# Design review: a nanobody against a ribonuclease J C-terminal domain

The target was a ribonuclease J C-terminal domain-containing protein from the Parcubacteria group, possibly one domain of a longer chain. The site was a largely hydrophobic surface of β-strands and adjoining loops, with a few charged residues.

Target sequence: MVDGLGIGDVGEVVLRDRHMLARDGMFVIVVVIDRKTGQVKGSPDIISRGFVYLRESKELLRDTRRKVIEIVNRAASSGGTVNWSYIKDEIRNKIGQFLYTKTKRRPIILPVIIEV

Starting nanobody: QVQLVESGGGLVQAGGSLRLSCAASGFTLDLYIMHWYRQAPGKEREWVAAIIMHINRKHYADSVKGRFTISRDNAKNTVYLQMNSLKPEDTAVYYCNVQLFEGSTGAKNYWGQGTQVTVSA

Here is the predicted structure of the unmutated complex.
Amino acid sequence: MVDGLGIGDVGEVVLRDRHMLARDGMFVIVVVIDRKTGQVKGSPDIISRGFVYLRESKELLRDTRRKVIEIVNRAASSGGTVNWSYIKDEIRNKIGQFLYTKTKRRPIILPVIIEV
Amino acid sequence: QVQLVESGGGLVQAGGSLRLSCAASGFTLDLYIMHWYRQAPGKEREWVAAIIMHINRKHYADSVKGRFTISRDNAKNTVYLQMNSLKPEDTAVYYCNVQLFEGSTGAKNYWGQGTQVTVSA
Repeated sequence: MVDGLGIGDVGEVVLRDRHMLARDGMFVIVVVIDRKTGQVKGSPDIISRGFVYLRESKELLRDTRRKVIEIVNRAASSGGTVNWSYIKDEIRNKIGQFLYTKTKRRPIILPVIIEV
Repeated sequence: QVQLVESGGGLVQAGGSLRLSCAASGFTLDLYIMHWYRQAPGKEREWVAAIIMHINRKHYADSVKGRFTISRDNAKNTVYLQMNSLKPEDTAVYYCNVQLFEGSTGAKNYWGQGTQVTVSA
């Protein structure tokens, strides 16, 4: 096991991170954004790996896409230069909490922004 | 070791067509995103197209939509960019990029060396 360092108990965090990949998996969320408007183009693509699925996974993905769109578009409405690092953090935090509330799982959230 | 090798560039007259290839090797993951970028002299690198391999989802820049088509040959682990109705503004070095999602740390990006496309008026 790689002795990776995390927040809090080092051994516990390393095991939790690796355990989350084996147990809770990850969500790759691809968002295409119009450079001129900062608005989401189309629908975000969501790819899950190792996430414990449920029969309701299509509805969960639909709701997740909707929330991602809301996060990005709200940030774009503030005007000025868009901070993509901030938006990625917002996606991680809010989508992470949403998925936990619905599923009791904590997958790793990997946002990807394609600015067109 | 991840390697991307672009080919198919060249000199073509406006209105013509070219097909670029990106041969990928050195990874076994089935979840990755392949991109085409281009860079004209004196300009910043510009995103052109992407294909999300797991779900076969394709995206294009507005400047090329309707003229360019990204595709994949699953058997050859090769991604193509079919470029039709070429314009002098399409002149650039075209780069292939792959985003691999390895482990828990996020995406790693790998780049090819590029292939020159020159469109004469």

Numbering runs sequentially along each chain, without an antibody scheme. Every structure and every verdict on binding came from computation, with nothing measured.

Initially, the binder's CDR1 and CDR2 loops met target Asp45, Ile47 and Arg49, CDR3 reached target Val28, Leu110 and Val112, and framework Trp47 lay against target Ile114 and Val116. Each variant mutated the working design, the best nanobody so far, and was compared with it.

## 1. p.Gly103Met

Binder Gly103, in CDR3, had no lasting contact with the target. With methionine there, the modelled interaction got stronger, and the mutation was kept. Met103 settled against target Gly25 and Met26 in a shifted pose, while binder His54 gained a hydrogen bond to target Arg49 and binder Phe101 reached target Met26. Covering this patch probably helped, as may the repositioning.

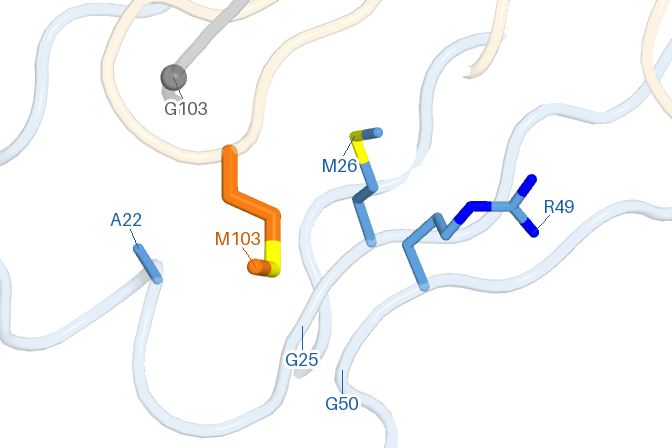
Binder p.Gly103Met near target Gly25, Met26 and Arg49, with the old residue gray, the new orange and target residues blue. Each close-up shows one of several predicted models, with close polar atoms joined by dashes; the text goes by what most predictions agree on, which may be fewer bonds.

## 2. p.Leu31Asn and p.Arg57Lys

Leu31 in CDR1 had touched target Val28 and Ile47, and Arg57 in CDR2 had formed a salt bridge with target Asp45. The variant underperformed badly in silico. Lys57 preserved that bridge, but Asn31 met only target Arg49, which lost its bonds to binder Asp30 and His54. Lost hydrophobic packing was a plausible cause, although the lysine could have contributed.

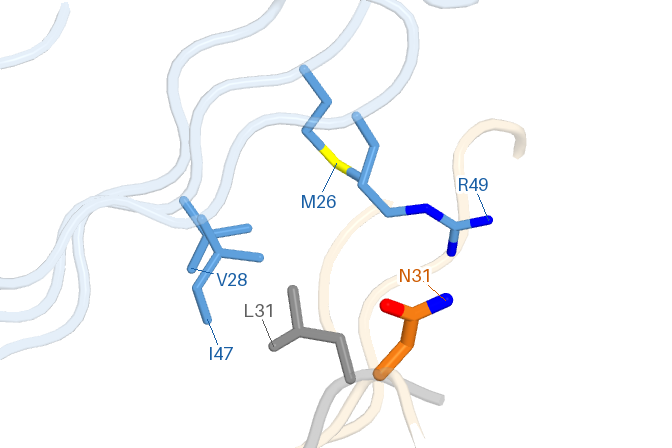
Binder p.Leu31Asn near target Val28, Ile47 and Arg49.

## 3. p.His54Glu

His54 in CDR2 had rested on target Ile47 and hydrogen-bonded to target Arg49. The modelled interaction was essentially unchanged, so the working design stood. Glu54 formed a salt bridge with that arginine but gave up the packing, perhaps an even trade.

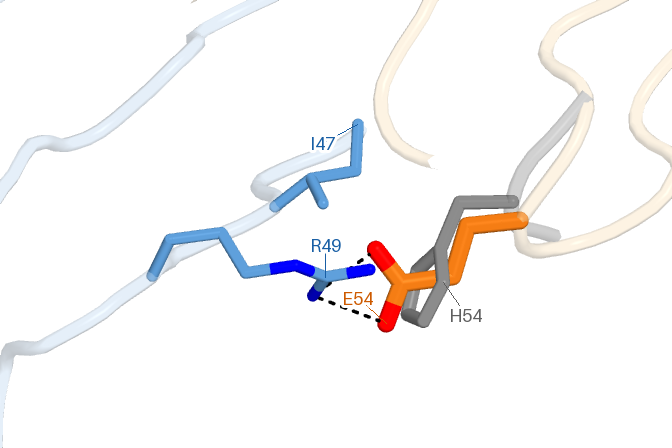
Binder p.His54Glu beside target Ile47 and Arg49.

## 4. p.His35Ile and p.Glu102Trp

His35 in CDR1 had contacted target Ile114, while Glu102 in CDR3 had grazed target Met26. The modelled interaction became much weaker. The pose moved, Ile35 made no stable contact, and Trp102 remained peripheral, suggesting a loss of packing that the added bulk did not repay.

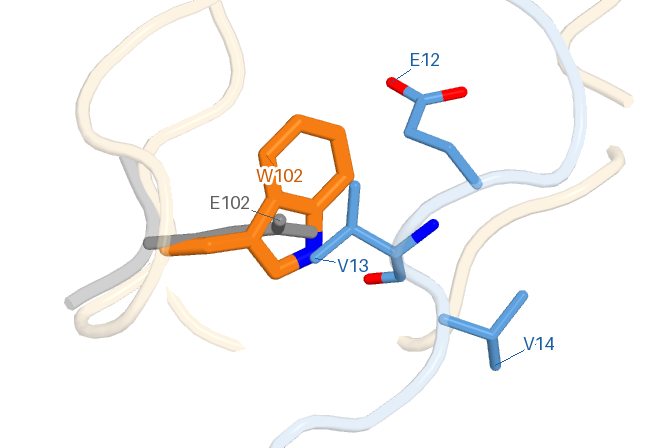
Binder p.Glu102Trp with target Glu12, Val13 and Val14.

## 5. p.Phe101Tyr and p.Thr105Ile

In CDR3, Phe101 had nestled among target Met26, Val28, Leu110 and Val112, whereas Thr105 had no regular partner. In silico, this pair underperformed by a wide margin. In a shifted pose, Tyr101 lost target Met26, Ile105 only brushed the target, and binder His54 lost its hydrogen bond. The hydroxyl may have suited this nonpolar patch poorly.

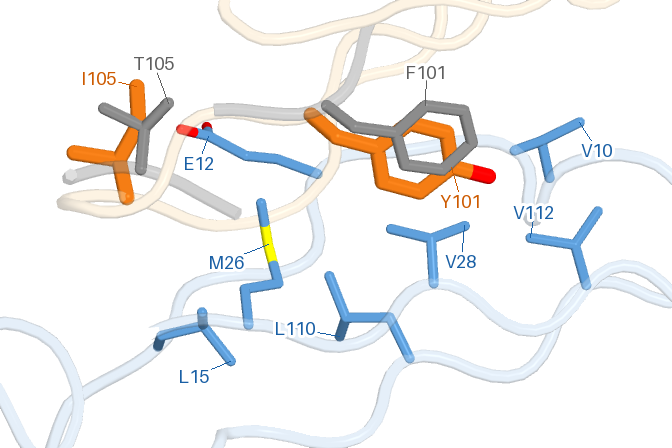
Binder p.Phe101Tyr and p.Thr105Ile with target Met26, Val28, Leu110 and Val112.

## 6. p.Arg57Phe and p.Gly106Ile

Binder Arg57 had paired with target Asp45, and Gly106 in CDR3 had skimmed target Leu110. A far weaker modelled interaction followed. The nanobody adopted a different pose, with Phe57 against target Val30, Asp45 and Ile47 and Ile106 out of contact. Losing either the salt bridge or glycine's flexibility could have been responsible.

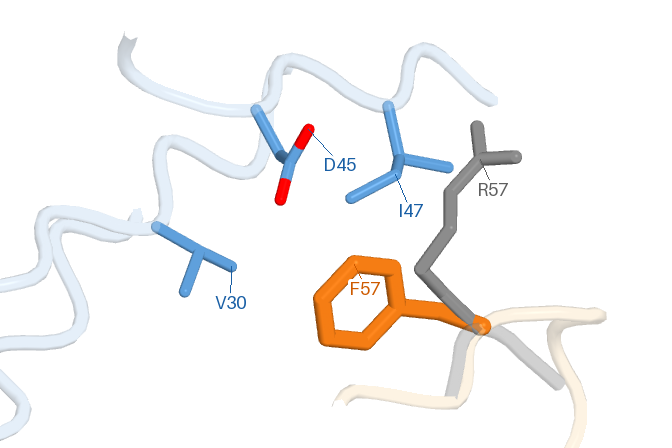
Binder p.Arg57Phe near target Val30, Asp45 and Ile47.

## 7. p.Leu31Val and p.His54Glu

Binder Leu31 had leaned on target Val28 and Ile47, and binder His54 on target Ile47 and Arg49. The variant outperformed the working design in silico, and both mutations were carried forward. Val31 contacted target Met26, Ile47 and Arg49, while Glu54 bridged to that arginine and also touched the isoleucine. Since Glu54 alone had been neutral, the compact valine probably supplied the gain, by itself or by accommodating the glutamate.

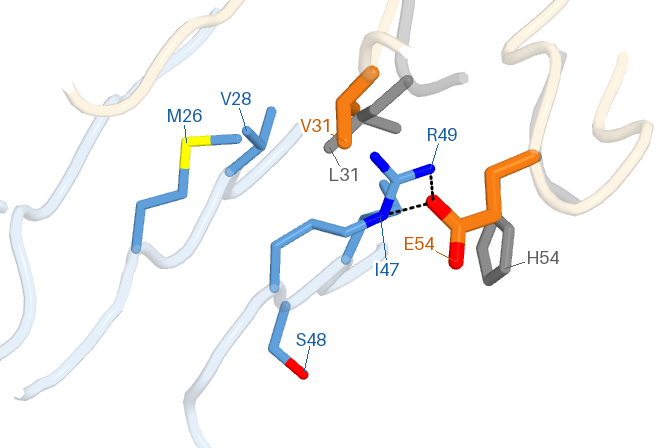
Binder p.Leu31Val and p.His54Glu with target Met26, Ile47 and Arg49.

## 8. p.Val31Thr and p.Phe101Leu

Binder Val31 had touched target Met26, Ile47 and Arg49, and binder Phe101 had covered target Met26, Val28, Leu110 and Val112. The modelled interaction weakened. Thr31 exchanged its packing for a hydrogen bond to target Arg49, and Leu101 reached only target Val28 and Leu110. New polar contacts apparently could not replace the nonpolar coverage.

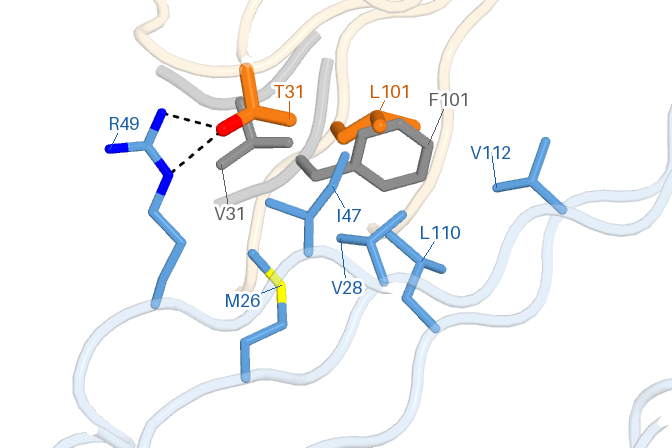
Binder p.Val31Thr and p.Phe101Leu with target Val28, Arg49 and Leu110.

## 9. p.Glu102Asp

Binder Glu102 had made only glancing contact with target Met26. Shortening it made no clear difference in silico, and the mutation was not kept. Asp102 was equally peripheral and carried the same charge, which probably explained the tie.

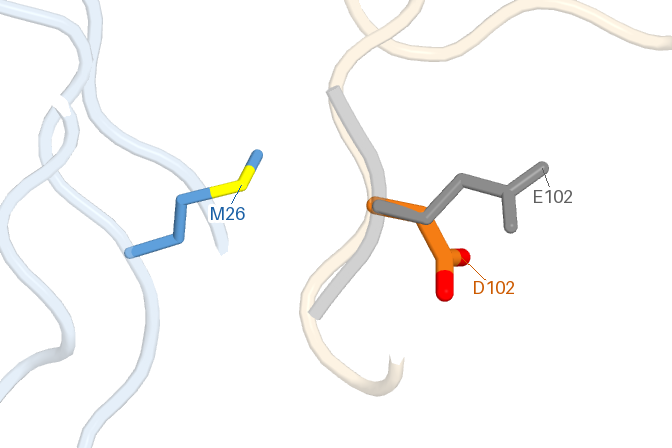
Binder p.Glu102Asp beside target Met26.

## 10. p.Asp30Tyr and p.Ile33Phe

In CDR1, Asp30 had lightly touched target Arg49, and Ile33 had sat against target Val112. This variant underperformed in silico. Tyr30 lay on target Arg49 and Phe33 spread across target Val28, Val30, Ile47 and Val112, while binder Glu54 lost target Ile47. The broader contact did not explain the decline; crowding or the removed negative charge might.

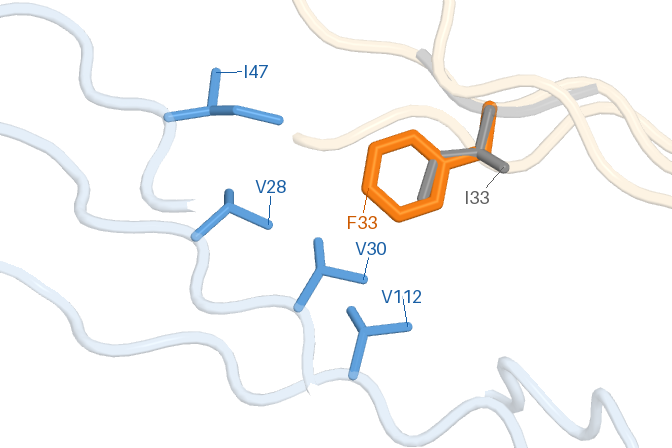
Binder p.Ile33Phe among target Val28, Val30, Ile47 and Val112.

## 11. p.Ile52Trp and p.Met103Ile

Ile52 in CDR2 had covered target Val30, Asp45 and Ile47, and binder Met103 had met target Gly25 and Met26. The modelled interaction weakened sharply. Both positions retained their partners, with Trp52 adding target Val28 and Ile103 adding target Arg49. Those contacts offered no explanation, though a large ring or a branched side chain may have fitted awkwardly.

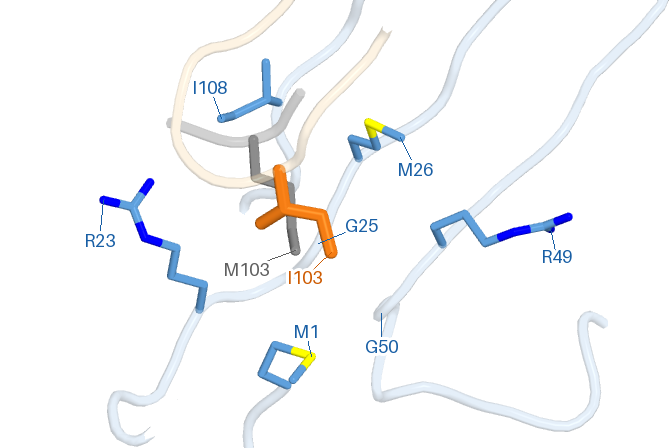
Binder p.Met103Ile near target Gly25, Met26 and Arg49.

## 12. p.Leu100Ile

Leu100 in CDR3 had lacked a consistent target contact. The variant came out about level in silico and was set aside. Ile100 had no partner either, so the interface probably registered little change.

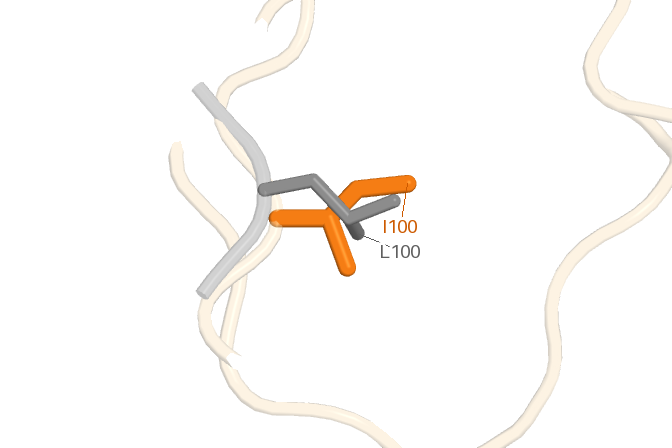
Binder p.Leu100Ile, with no target residue near enough to draw.

## 13. p.Leu29Ile and p.Arg57Trp

Leu29 in CDR1 had grazed target Arg49, and binder Arg57 had bridged to target Asp45. The pair underperformed heavily in silico. Ile29 lost contact and Trp57 lay on target Val30, Ile47 and Ile114 in a shifted pose, where binder Ile52, Glu54 and Met103 also shed contacts. As in variant 6, the missing salt bridge may have helped orient the nanobody.

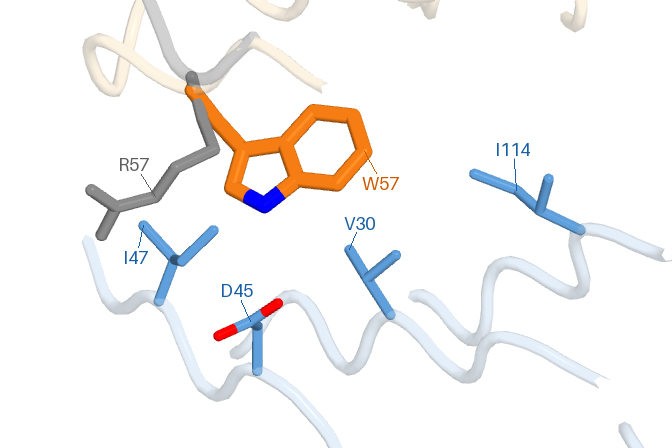
Binder p.Arg57Trp with target Val30, Asp45, Ile47 and Ile114.

## 14. p.Ile55Phe and p.Lys108Ser

Ile55 in CDR2 had rested on target Asp45 and Ile47, while Lys108 in CDR3 had no stable partner. The modelled interaction grew stronger, and both mutations entered the working design. Phe55 additionally reached target Ile46, binder Ile33 gained target Val30, and binder Met103 gained target Arg49. The ring's wider coverage of the strand was a plausible reason, but an indirect effect of Ser108, still out of contact, could not be excluded.

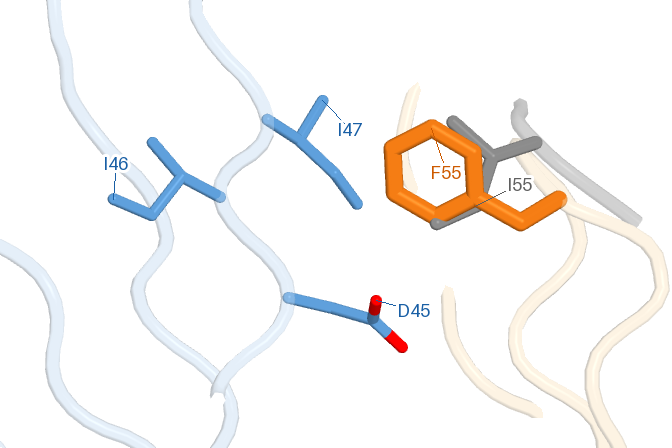
Binder p.Ile55Phe beside target Asp45, Ile46 and Ile47.

## 15. p.Val31Pro and p.Phe101Ile

Binder Val31 had contacted target Met26, Ile47 and Arg49, and binder Phe101 had spanned target Met26, Val28, Leu110 and Val112. The result was a much weaker modelled interaction. The pose moved, Pro31 disengaged, and Ile101 retained only target Met26 and Val28. Proline's backbone constraint and isoleucine's shorter reach may both have mattered.

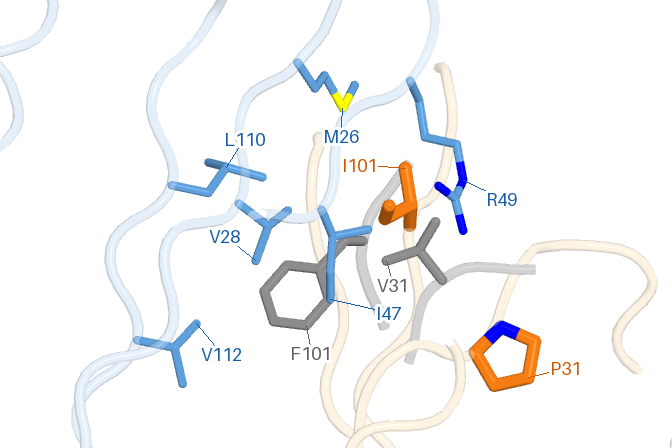
Binder p.Val31Pro and p.Phe101Ile with target Met26, Val28, Ile47 and Leu110.

## 16. p.Ile33Tyr and p.Gly106Thr

Binder Ile33 had touched target Val30 and Val112, and binder Gly106 had just reached target Leu110. In silico, the variant underperformed severely. Its placement was too uncertain for contacts to be read, so crowding by the larger side chains remained only a guess.

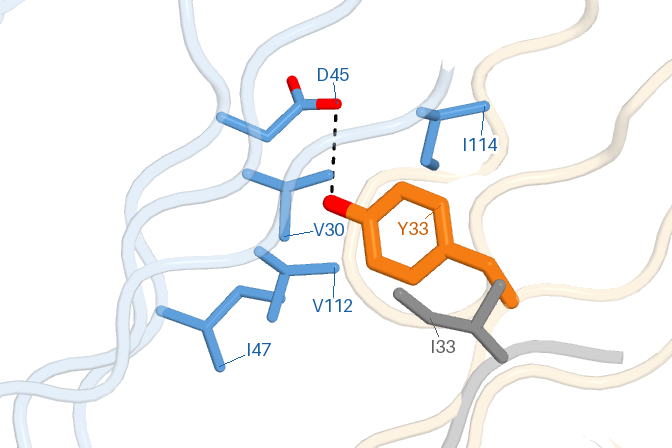
Binder p.Ile33Tyr with target Val30, Ile47 and Val112.

## 17. p.Met53Ala and p.Met103Ala

Met53 in CDR2 had made no persistent contact, while binder Met103 had lain against target Gly25, Met26 and Arg49. The modelled interaction held roughly steady, and both methionines stayed. Ala53 remained uninvolved, and Ala103 still touched target Gly25 and Met26, suggesting that a methyl group could serve this patch.

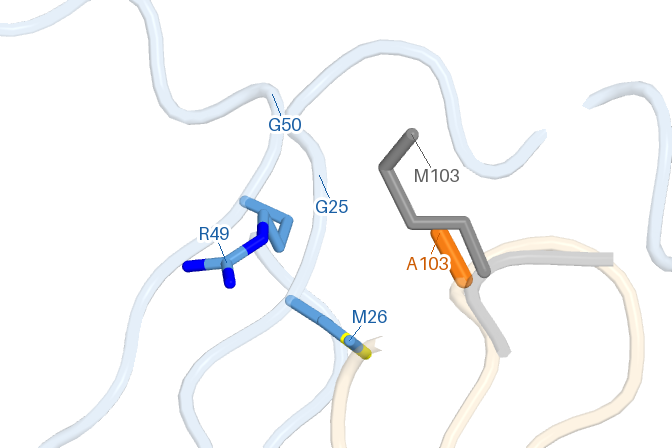
Binder p.Met103Ala near target Gly25, Met26 and Arg49.

## 18. p.His59Trp

His59 in CDR2 had contacted target Val32. The variant roughly matched the working design in silico and was not adopted. Trp59 kept that contact and added target Lys41, so there seemed to be room for bulk but little reward.

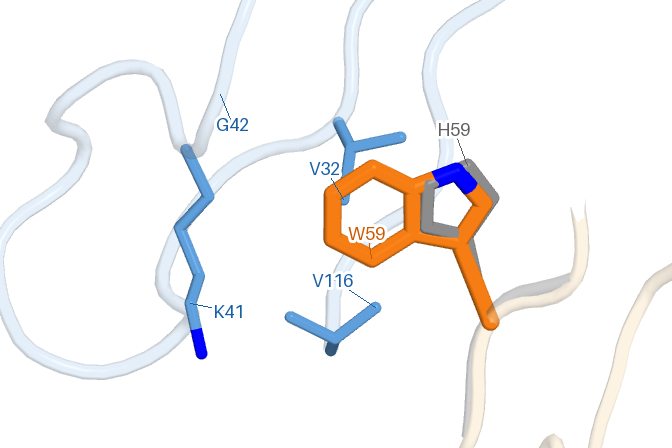
Binder p.His59Trp near target Val32, Lys41 and Val116.

## 19. p.Val31Gly and p.Glu102Ser

Binder Val31 had sat among target Met26, Ile47 and Arg49, and binder Glu102 had brushed target Met26. The modelled interaction got weaker. Ser102 stayed marginal, and Gly31 offered only a backbone hydrogen bond to target Arg49, which lost its salt bridges to binder Asp30 and Glu54. Valine's packing may have supported that charged network.

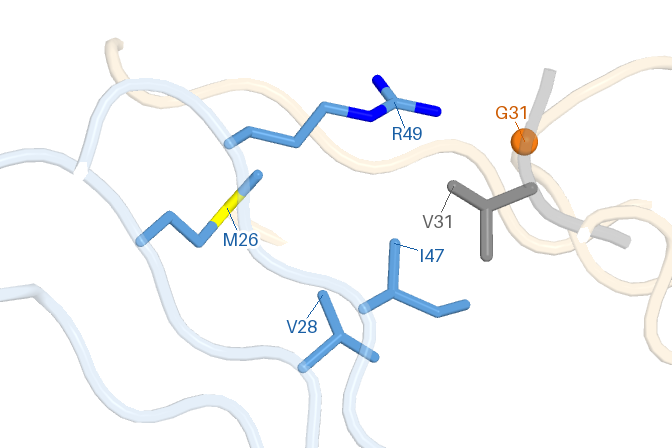
Binder p.Val31Gly near target Met26, Ile47 and Arg49.

## The final design and what the predictions favored

Variant 14 was the best overall, carrying p.Leu31Val, p.His54Glu, p.Ile55Phe, p.Gly103Met and p.Lys108Ser. It far outperformed the starting nanobody in silico, with a confidently predicted interface.

Final nanobody: QVQLVESGGGLVQAGGSLRLSCAASGFTLDVYIMHWYRQAPGKEREWVAAIIMEFNRKHYADSVKGRFTISRDNAKNTVYLQMNSLKPEDTAVYYCNVQLFEMSTGASNYWGQGTQVTVSA

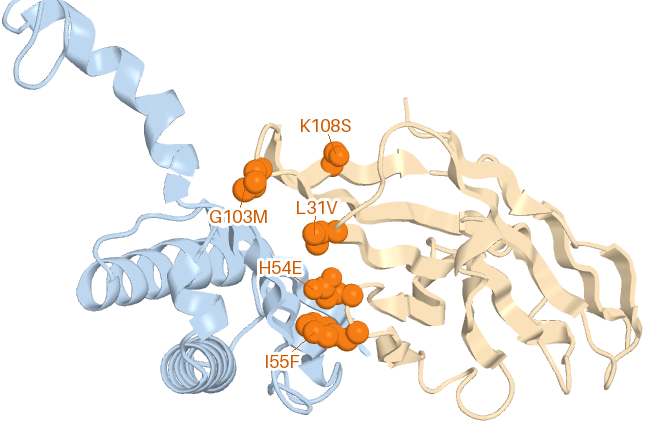
The final complex, with the target pale blue, the binder pale orange and side chains that differ from the start as orange spheres.

The predictions favored closely fitted hydrophobic side chains over the target's strands. On the binder, that meant valine at 31, isoleucine at 33 and 52, and phenylalanine at 55 and 101, with His35 and Trp47 covering target Ile114. Binder position 103 did better with a side chain against target Gly25 and Met26, where alanine appeared sufficient.

Around that core, the favored designs matched the target's charges: binder Arg57 paired with target Asp45, and binder Asp30 and Glu54 with target Arg49. Binder positions 59, 100 and 102 each tolerated a single mutation without benefit.

The predictions disfavored polar residues, glycine or proline at binder position 31, aromatic bulk at 33 or 52, and every tested replacement of His35, Arg57, Phe101 or Gly106. All these warnings came from paired mutations, so individual blame remained uncertain. Extra contacts alone were a poor guide, and the better designs extended their packing while preserving the Phe101 patch and the Arg57 salt bridge.